# A helical minibinder against an XRE family regulator

A lone phenylalanine provides the only aromatic ring at this site on an XRE family transcriptional regulator from Pseudomonadota. Arginines, glutamines, glutamates and methionines make up much of the rest.

Target sequence: MNQRARDPIDTHVGQRLRLRRTMAGMSQERLGEAIGVSFQMVQKYERGDCRVGASRLMKISGALNVPIAFFFEGFAGAKPDSLLVAEDKNTLDEKVFQSKESIELLKAYYALPEAVRKHVLGMVKGLEKDNQQG

Starting binder, 90 residues: SKKEEEEKIKKENKKIIDELFKLGKKMFEIMLKDEDKGEKLYKEVKKKIQEFKKEYEKADFKDPDYLEQLKDAAEDLDLLRREALKRRAQ

In silico complex, binder last:
């Protein structure tokens, strides 16, 4: 009854993996070394021939410096606006994410109830828009 | 020994593969900003890969993993070129 066809999500994750790895200038062998598998296993992951387990995906996300959500971006069952990475405009400098100010801001923001967070974000976006126009 | 020489060749081959992928990243970054300069580097990297394949065919020791990685580098270079052109069109 079940066919040997690749699961669409495994193919998608593999394509995202290949794209990010190559953009990072990393060979399959170097990625394999970083996550403890052979380069042939990396090839299988990237083709969707072998499913990436959750723990392995965590290691891959660390090695490639992207959140796990990156690998699901653009799949039919995932909304693009639910992902933290791949903003195509005004991409933030990675140094901002490492700053003390950014950490303190995120901690305070997520301490707020969800409804309050949405209001605060709307205010910040409004101020950003006014600054860009002015 | 023969084993020691083969391991030395494998180590050098790994360096070549690493450099090809770094050049692919550089080509991608340049093409995002300047299509003509990016295309020139793309052609140069493709030519280097072809030259390494020719050297592989002449070698006494032929590591099939190396040939596979050269093929992967060429395909990934094409992937990056297509991605850069796609992003420029957006």
């Amino acid at each position: 009854m079940n066919q040997r066809a690749r699961d669409p999500i495994d193919t998608h994750v593999g394509q995202r993996l290949r794209l990010r790895r190559t953009m990072a200038g990393m060979s399959q062998e170097r990625l394999g070394e970083a996550i403890g598998v052979s380069f042939q296993m990396v090839q299988k992951y990237e083709r969707g021939d072998c499913r990436v387990g959750a723990s392995r995906l965590m290691k891959i996300s660390g090695a490639l410096n992207v959140p796990i959500a990156f690998f699901f971006e653009g799949f039919a069952g995932a909304k693009p606006d639910s992902l933290l990475v791949a903003e195509d405009k005004n991409t933030l400098d990675e140094k901002v994410f490492q700053s003390k100010e950014s950490i303190e801001l995120l901690k305070a923001y997520y301490a707020l109830p969800e409804a309050v967070r949405k209001h605060v974000l709307g205010m910040v976006k409004g101020l950003e828009k006014d600054n860009q126009q002015g | 020994s023969k084993k020691e020489e083969e391991e030395k060749i494998k180590k050098e081959n790994k360096k070549i593969i690493d450099e090809l992928f770094k050049l692919g990243k550089k080509m991608f970054e340049i093409m995002l900003k300047d299509e003509d300069k990016g295309e020139k580097l793309y052609k140069e990297v493709k030519k280097k890969i072809q030259e390494f394949k020719k050297e592989y065919e002449k070698a006494d020791f032929k590591d099939p993993d190396y040939l596979e990685q050269l093929k992967d580098a060429a395909e990934d270079l094409d992937l990056l070129r297509r991605e850069a052109l796609k992003r420029r069109a957006q």

The binder's first helix lay along target residues M23 to R30, while its third ran from F39, Q40, Q43 and R47 to the stretch between R18 and M23. All structures were computed, and each change in binding reflects a model's assessment of the interface rather than a measurement. Every mutant carried one substitution in the binder and was compared with the incumbent, the best design up to that point.

## 1. D to Q at position 18

Changing D to Q at position 18 had a negative predicted effect. The aspartate, in the first helix, had formed a salt bridge with target R30. Glutamine still lay against R30 and hydrogen-bonded to target S27, but this apparently did not repay the lost charge pair.

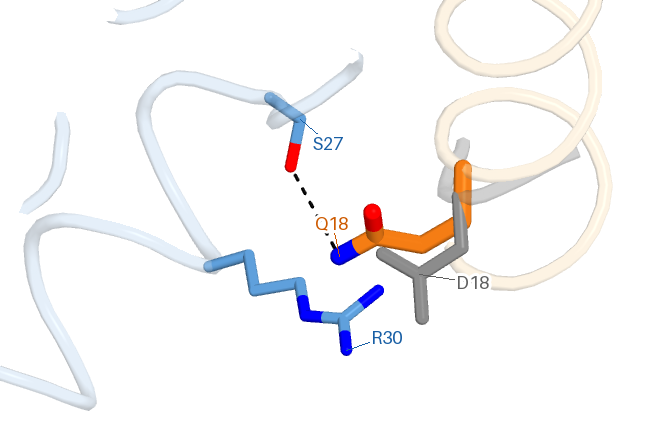
D to Q at position 18 beside target S27 and R30, with the old side chain gray, the new one orange and target residues blue. Only one of the repeated predictions is pictured each time, with dashes for its possible hydrogen bonds; the text follows the consensus of the predictions, so the two can differ.

## 2. D to L at position 76

The predicted effect of D to L at position 76 was strongly negative. From the third helix, the aspartate had paired with target R18 and R21 while resting on T22. Leucine offers these arginines neither charge nor hydrogen bonds, a likely reason why the mutant could not be placed reliably.

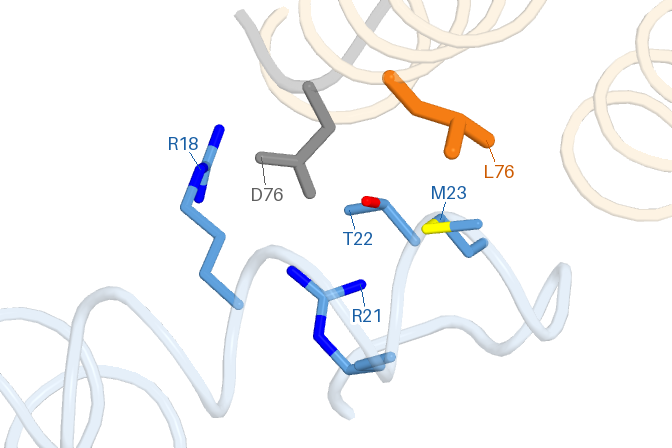
D to L at position 76, with target R18, R21, T22 and M23.

## 3. D to F at position 65

D to F at position 65 was predicted to be neutral. The new ring, in the third helix, touched target F39 as the aspartate had, but the hydrogen bond to target Q40 disappeared and binder Q69 left F39. Any benefit of pairing two rings may have been offset by these losses.

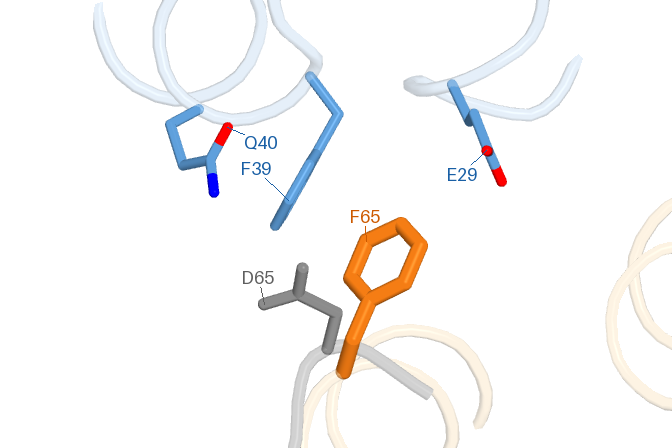
D to F at position 65, with target E29, F39 and Q40.

## 4. F to Y at position 21

With F to Y at position 21, the predicted effect was positive, and this mutant became the incumbent. The phenylalanine, in the first helix, had covered M26 and S27 in a target loop. Tyrosine also reached G25, suggesting that its hydroxyl usefully extended the ring over the loop, although no hydrogen bond was identified.

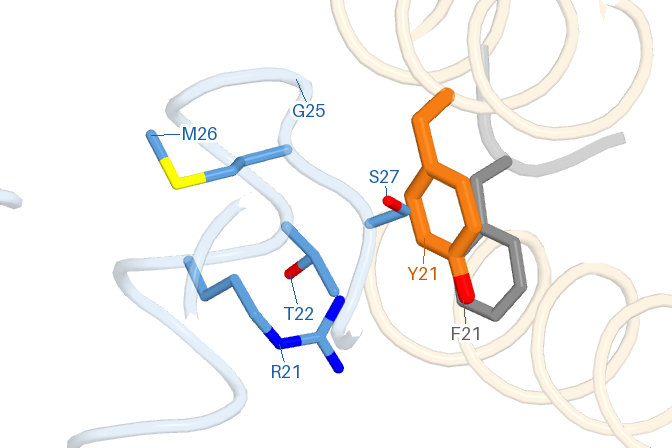
F to Y at position 21, with target G25, M26 and S27.

## 5. K to R at position 14

Substituting K to R at position 14 had no appreciable predicted effect, so lysine stayed. Both residues reached from the first helix to pack against target E29 and form a salt bridge with it. Either cation seemed adequate.

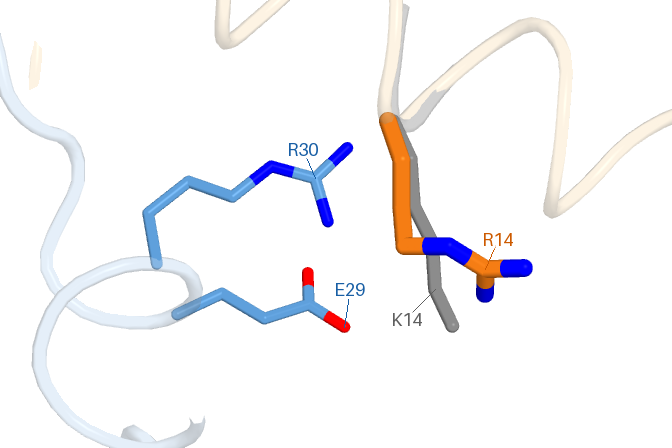
K to R at position 14, with target E29 and R30.

## 6. D to N at position 72

A neutral predicted effect followed D to N at position 72, in the third helix. The aspartate's hydrogen bond to target Q43 gave way to one from asparagine to target Q28. This looked like an even trade, with the negative charge dispensable. The incumbent stood.

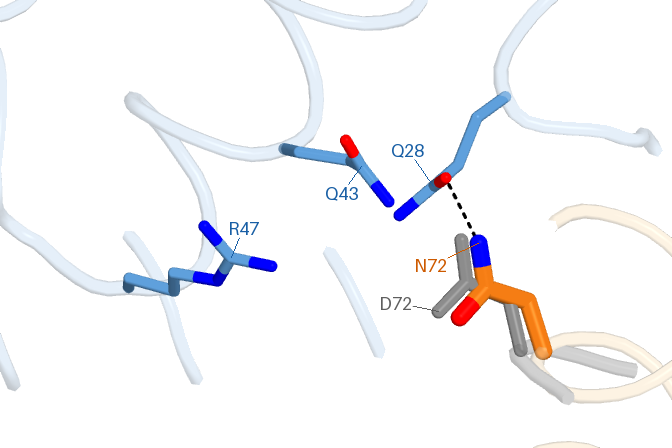
D to N at position 72, with target Q28, Q43 and R47.

## 7. D to Q at position 76

For D to Q at position 76, the predicted effect was large and negative. Glutamine touched target R18 and hydrogen-bonded to T22, but could not maintain the two salt bridges. Binder D72 took over R18 and R21 and exchanged Q43 for Q28, while binder E68 and Q69 lost hydrogen bonds to Q43 and E29. Recruiting another carboxylate seemingly disrupted the neighbouring polar network.

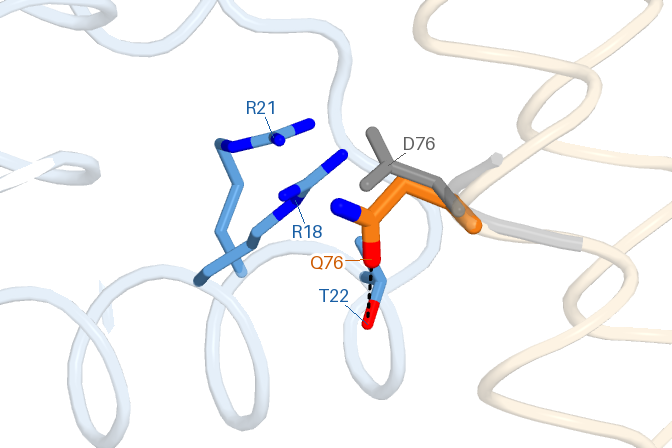
D to Q at position 76, with target R18, R21 and T22.

## 8. K to F at position 25

K to F at position 25 produced a markedly negative predicted effect. The lysine, in the first helix, had rested on target G25. Phenylalanine lay against target M23 instead, and binder Y21 also lost G25. The rigid ring may have disturbed the fit over this loop.

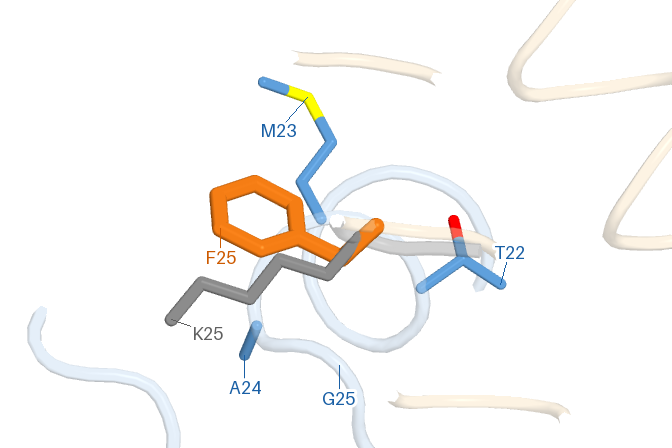
K to F at position 25, with target M23, A24 and G25.

## 9. Y to V at position 21

The prediction for Y to V at position 21 was negative. Valine still touched target G25, M26 and S27, but a small branched group probably covers them less fully than a ring. Elsewhere, binder E75 traded its backbone hydrogen bond with target R18 for a salt bridge, D72 paired with target R47, and K25 met target M23, without making up the deficit.

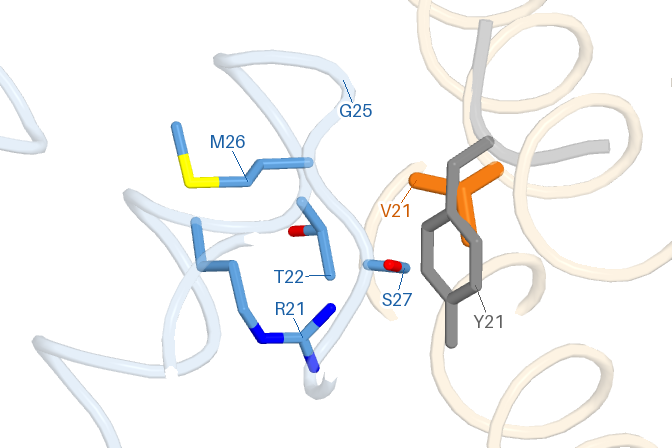
Y to V at position 21, with target G25, M26 and S27.

## 10. Y to H at position 21

Y to H at position 21 proved neutral in the prediction, and tyrosine was retained. Histidine covered the same target residues, G25, M26 and S27. A flat ring with a polar edge, common to both side chains, may be what suited this loop.

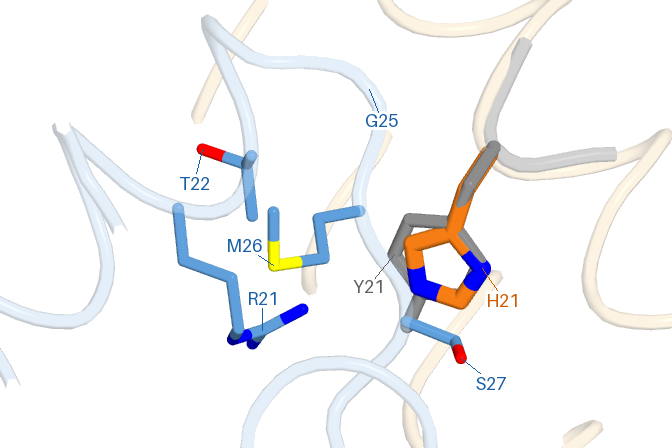
Y to H at position 21, with target G25, M26 and S27.

## 11. L to F at position 80

L to F at position 80 had a sharply negative predicted effect. Both side chains packed from the third helix onto target T22 and M23. Binder R87 lost M23, while D72 gained contact with target Q28. These modest shifts hardly explain so large a penalty, though the ring may have been too bulky.

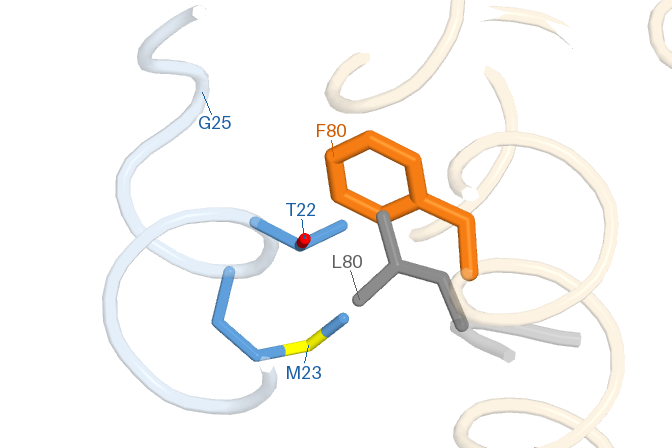
L to F at position 80, with target T22, M23 and G25.

## 12. D to Q at position 72

The predicted effect of D to Q at position 72 was positive, giving a new incumbent that also carried Y21. Glutamine kept the hydrogen bond to target Q43 and packed against Q28. Binder K14 gained a salt bridge with target E33, and E68 met target F39. Since asparagine had been neutral, the extra reach probably mattered more than removal of the charge.

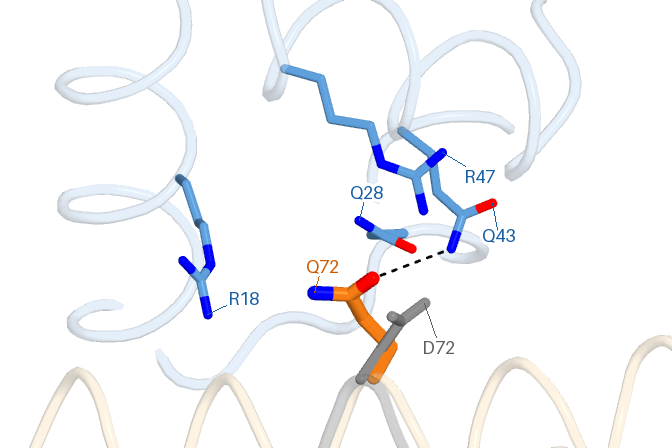
D to Q at position 72, with target Q28, Q43 and R47.

## 13. L to E at position 79

With L to E at position 79 came a severely negative predicted effect. Leucine had packed from the third helix against target R18, whereas the mutant had no dependable modelled arrangement. Glutamate can pair with arginine, but here it may have sacrificed nonpolar packing and crowded negative charge near binder E75, D76 and E83.

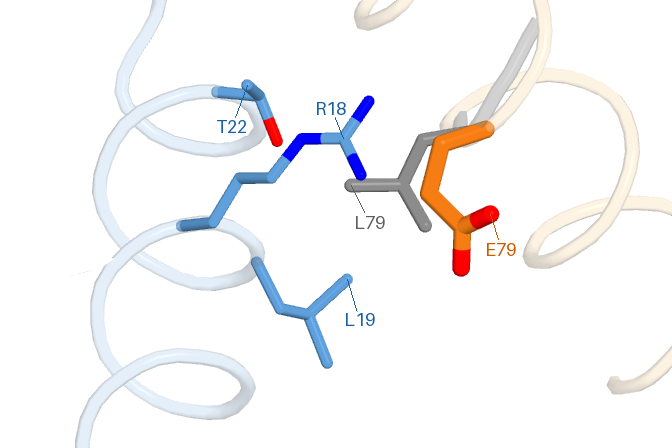
L to E at position 79, laid onto the earlier design's pose, with target R18, L19 and T22.

## 14. E to P at position 75

E to P at position 75 was predicted to have little net effect and was not kept. Although proline often strains a helix, the backbone hydrogen bond to target R18 survived, presumably through the carbonyl. Binder Q69 gained hydrogen bonds to target Q28 and the E29 backbone, and L79 reached target L19. Against this, binder K14, D65 and E68 lost polar links to E33, Q40 and Q43, respectively.

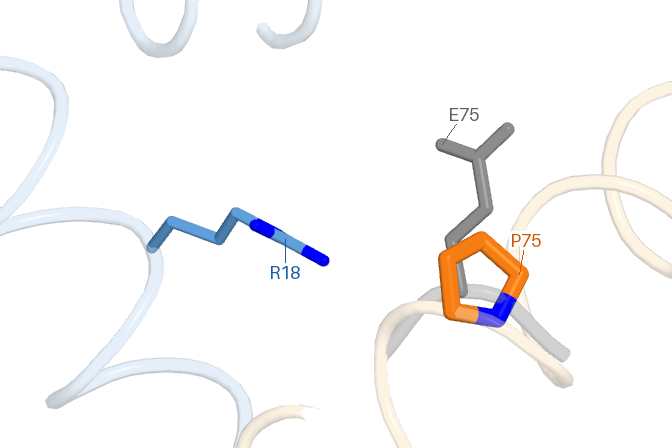
E to P at position 75, with target R18.

## 15. D to G at position 76

Changing D to G at position 76 gave a negative predicted effect. Glycine lost both salt bridges and only grazed target R18 and T22. Binder K14 lost target E33, and Q72 its hydrogen bond to Q43. The penalty was milder than with leucine or glutamine, perhaps because the vacancy let binder E75 pair with R18, in place of its backbone hydrogen bond.

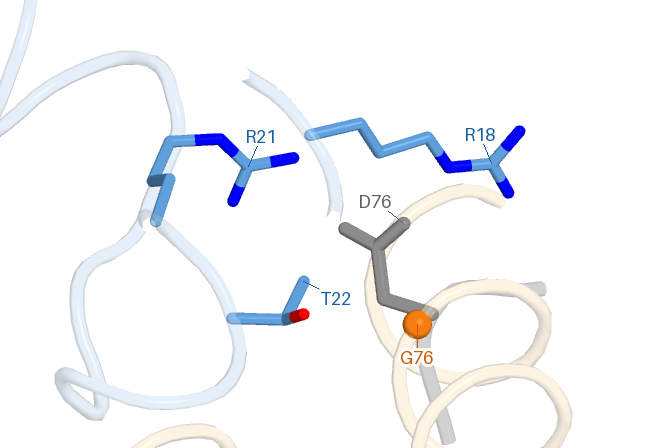
D to G at position 76, with target R18, R21 and T22.

## 16. Q to I at position 69

For Q to I at position 69, the predicted effect was negligible, and glutamine remained. Isoleucine, in the third helix, kept contact with target F39 and packed on E29 instead of hydrogen-bonding to it. Binder D65 and Q72 lost hydrogen bonds to target Q40 and Q43, so nonpolar contact may have balanced the polar losses.

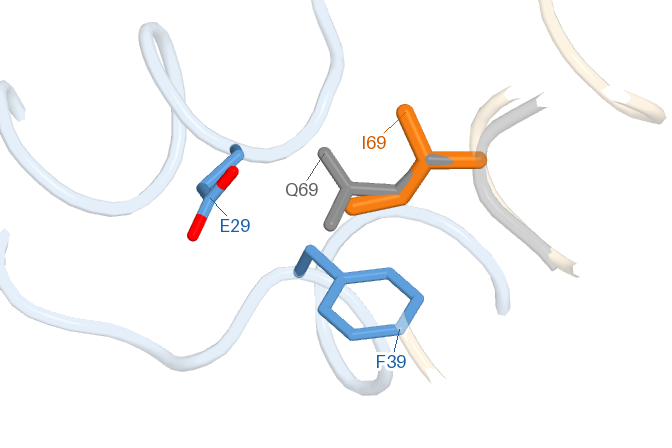
Q to I at position 69, with target E29 and F39.

## 17. Y to H at position 21

Made in the Q72 background, Y to H at position 21 again had a neutral predicted effect. Histidine preserved the contacts with target G25, M26 and S27, and binder K25 additionally touched A24. The two rings still appeared interchangeable, and tyrosine stayed.

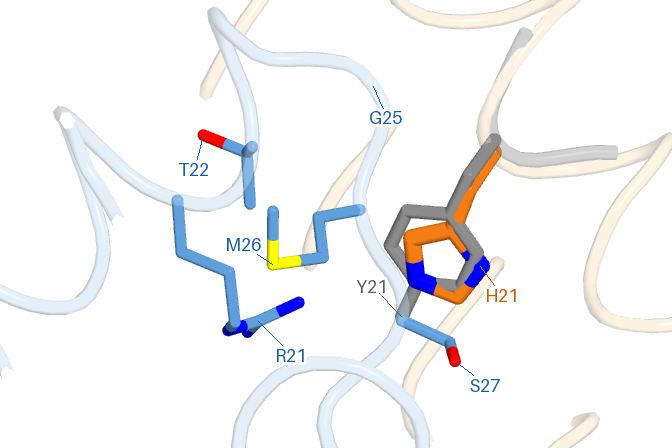
Y to H at position 21 in the Q72 background, with target G25, M26 and S27.

## The resulting design

The best design combined F to Y at position 21 with D to Q at position 72. Its interface was confidently modelled, and its predicted binding was far better than that of the starting binder.

Final sequence: SKKEEEEKIKKENKKIIDELYKLGKKMFEIMLKDEDKGEKLYKEVKKKIQEFKKEYEKADFKDPDYLEQLKQAAEDLDLLRREALKRRAQ

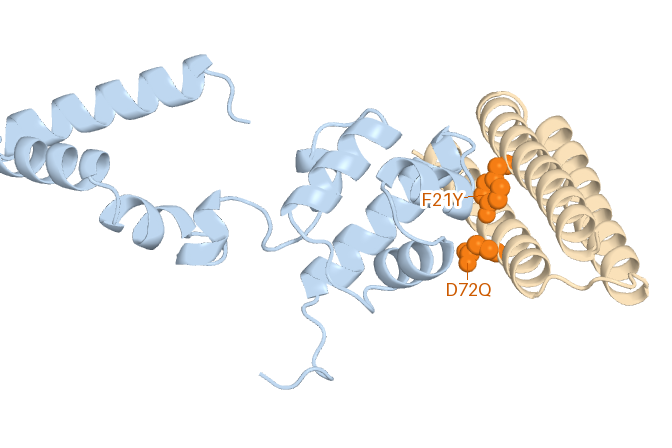
The final complex, with the target pale blue, the binder pale orange and the side chains that differ from the start as orange spheres.

## What this target wants

The predictions favored aspartate at binder position 76, facing target R18 and R21, supported by leucines at 79 against R18 and at 80 against T22 and M23. On the first helix, they favored an acid at 18 for target R30, lysine or arginine at 14 for E29, and tyrosine or histidine at 21 over the G25 to S27 loop, with lysine beside it at 25. Glutamine at 72 best spanned target Q28 and Q43. Positions 65, 69 and 75 each tolerated a very different side chain, without gain.

The predictions argued against removing the charge at 76 or 18, introducing glutamate at 79, placing phenylalanine at 25 or 80, and shrinking the ring at 21 to valine.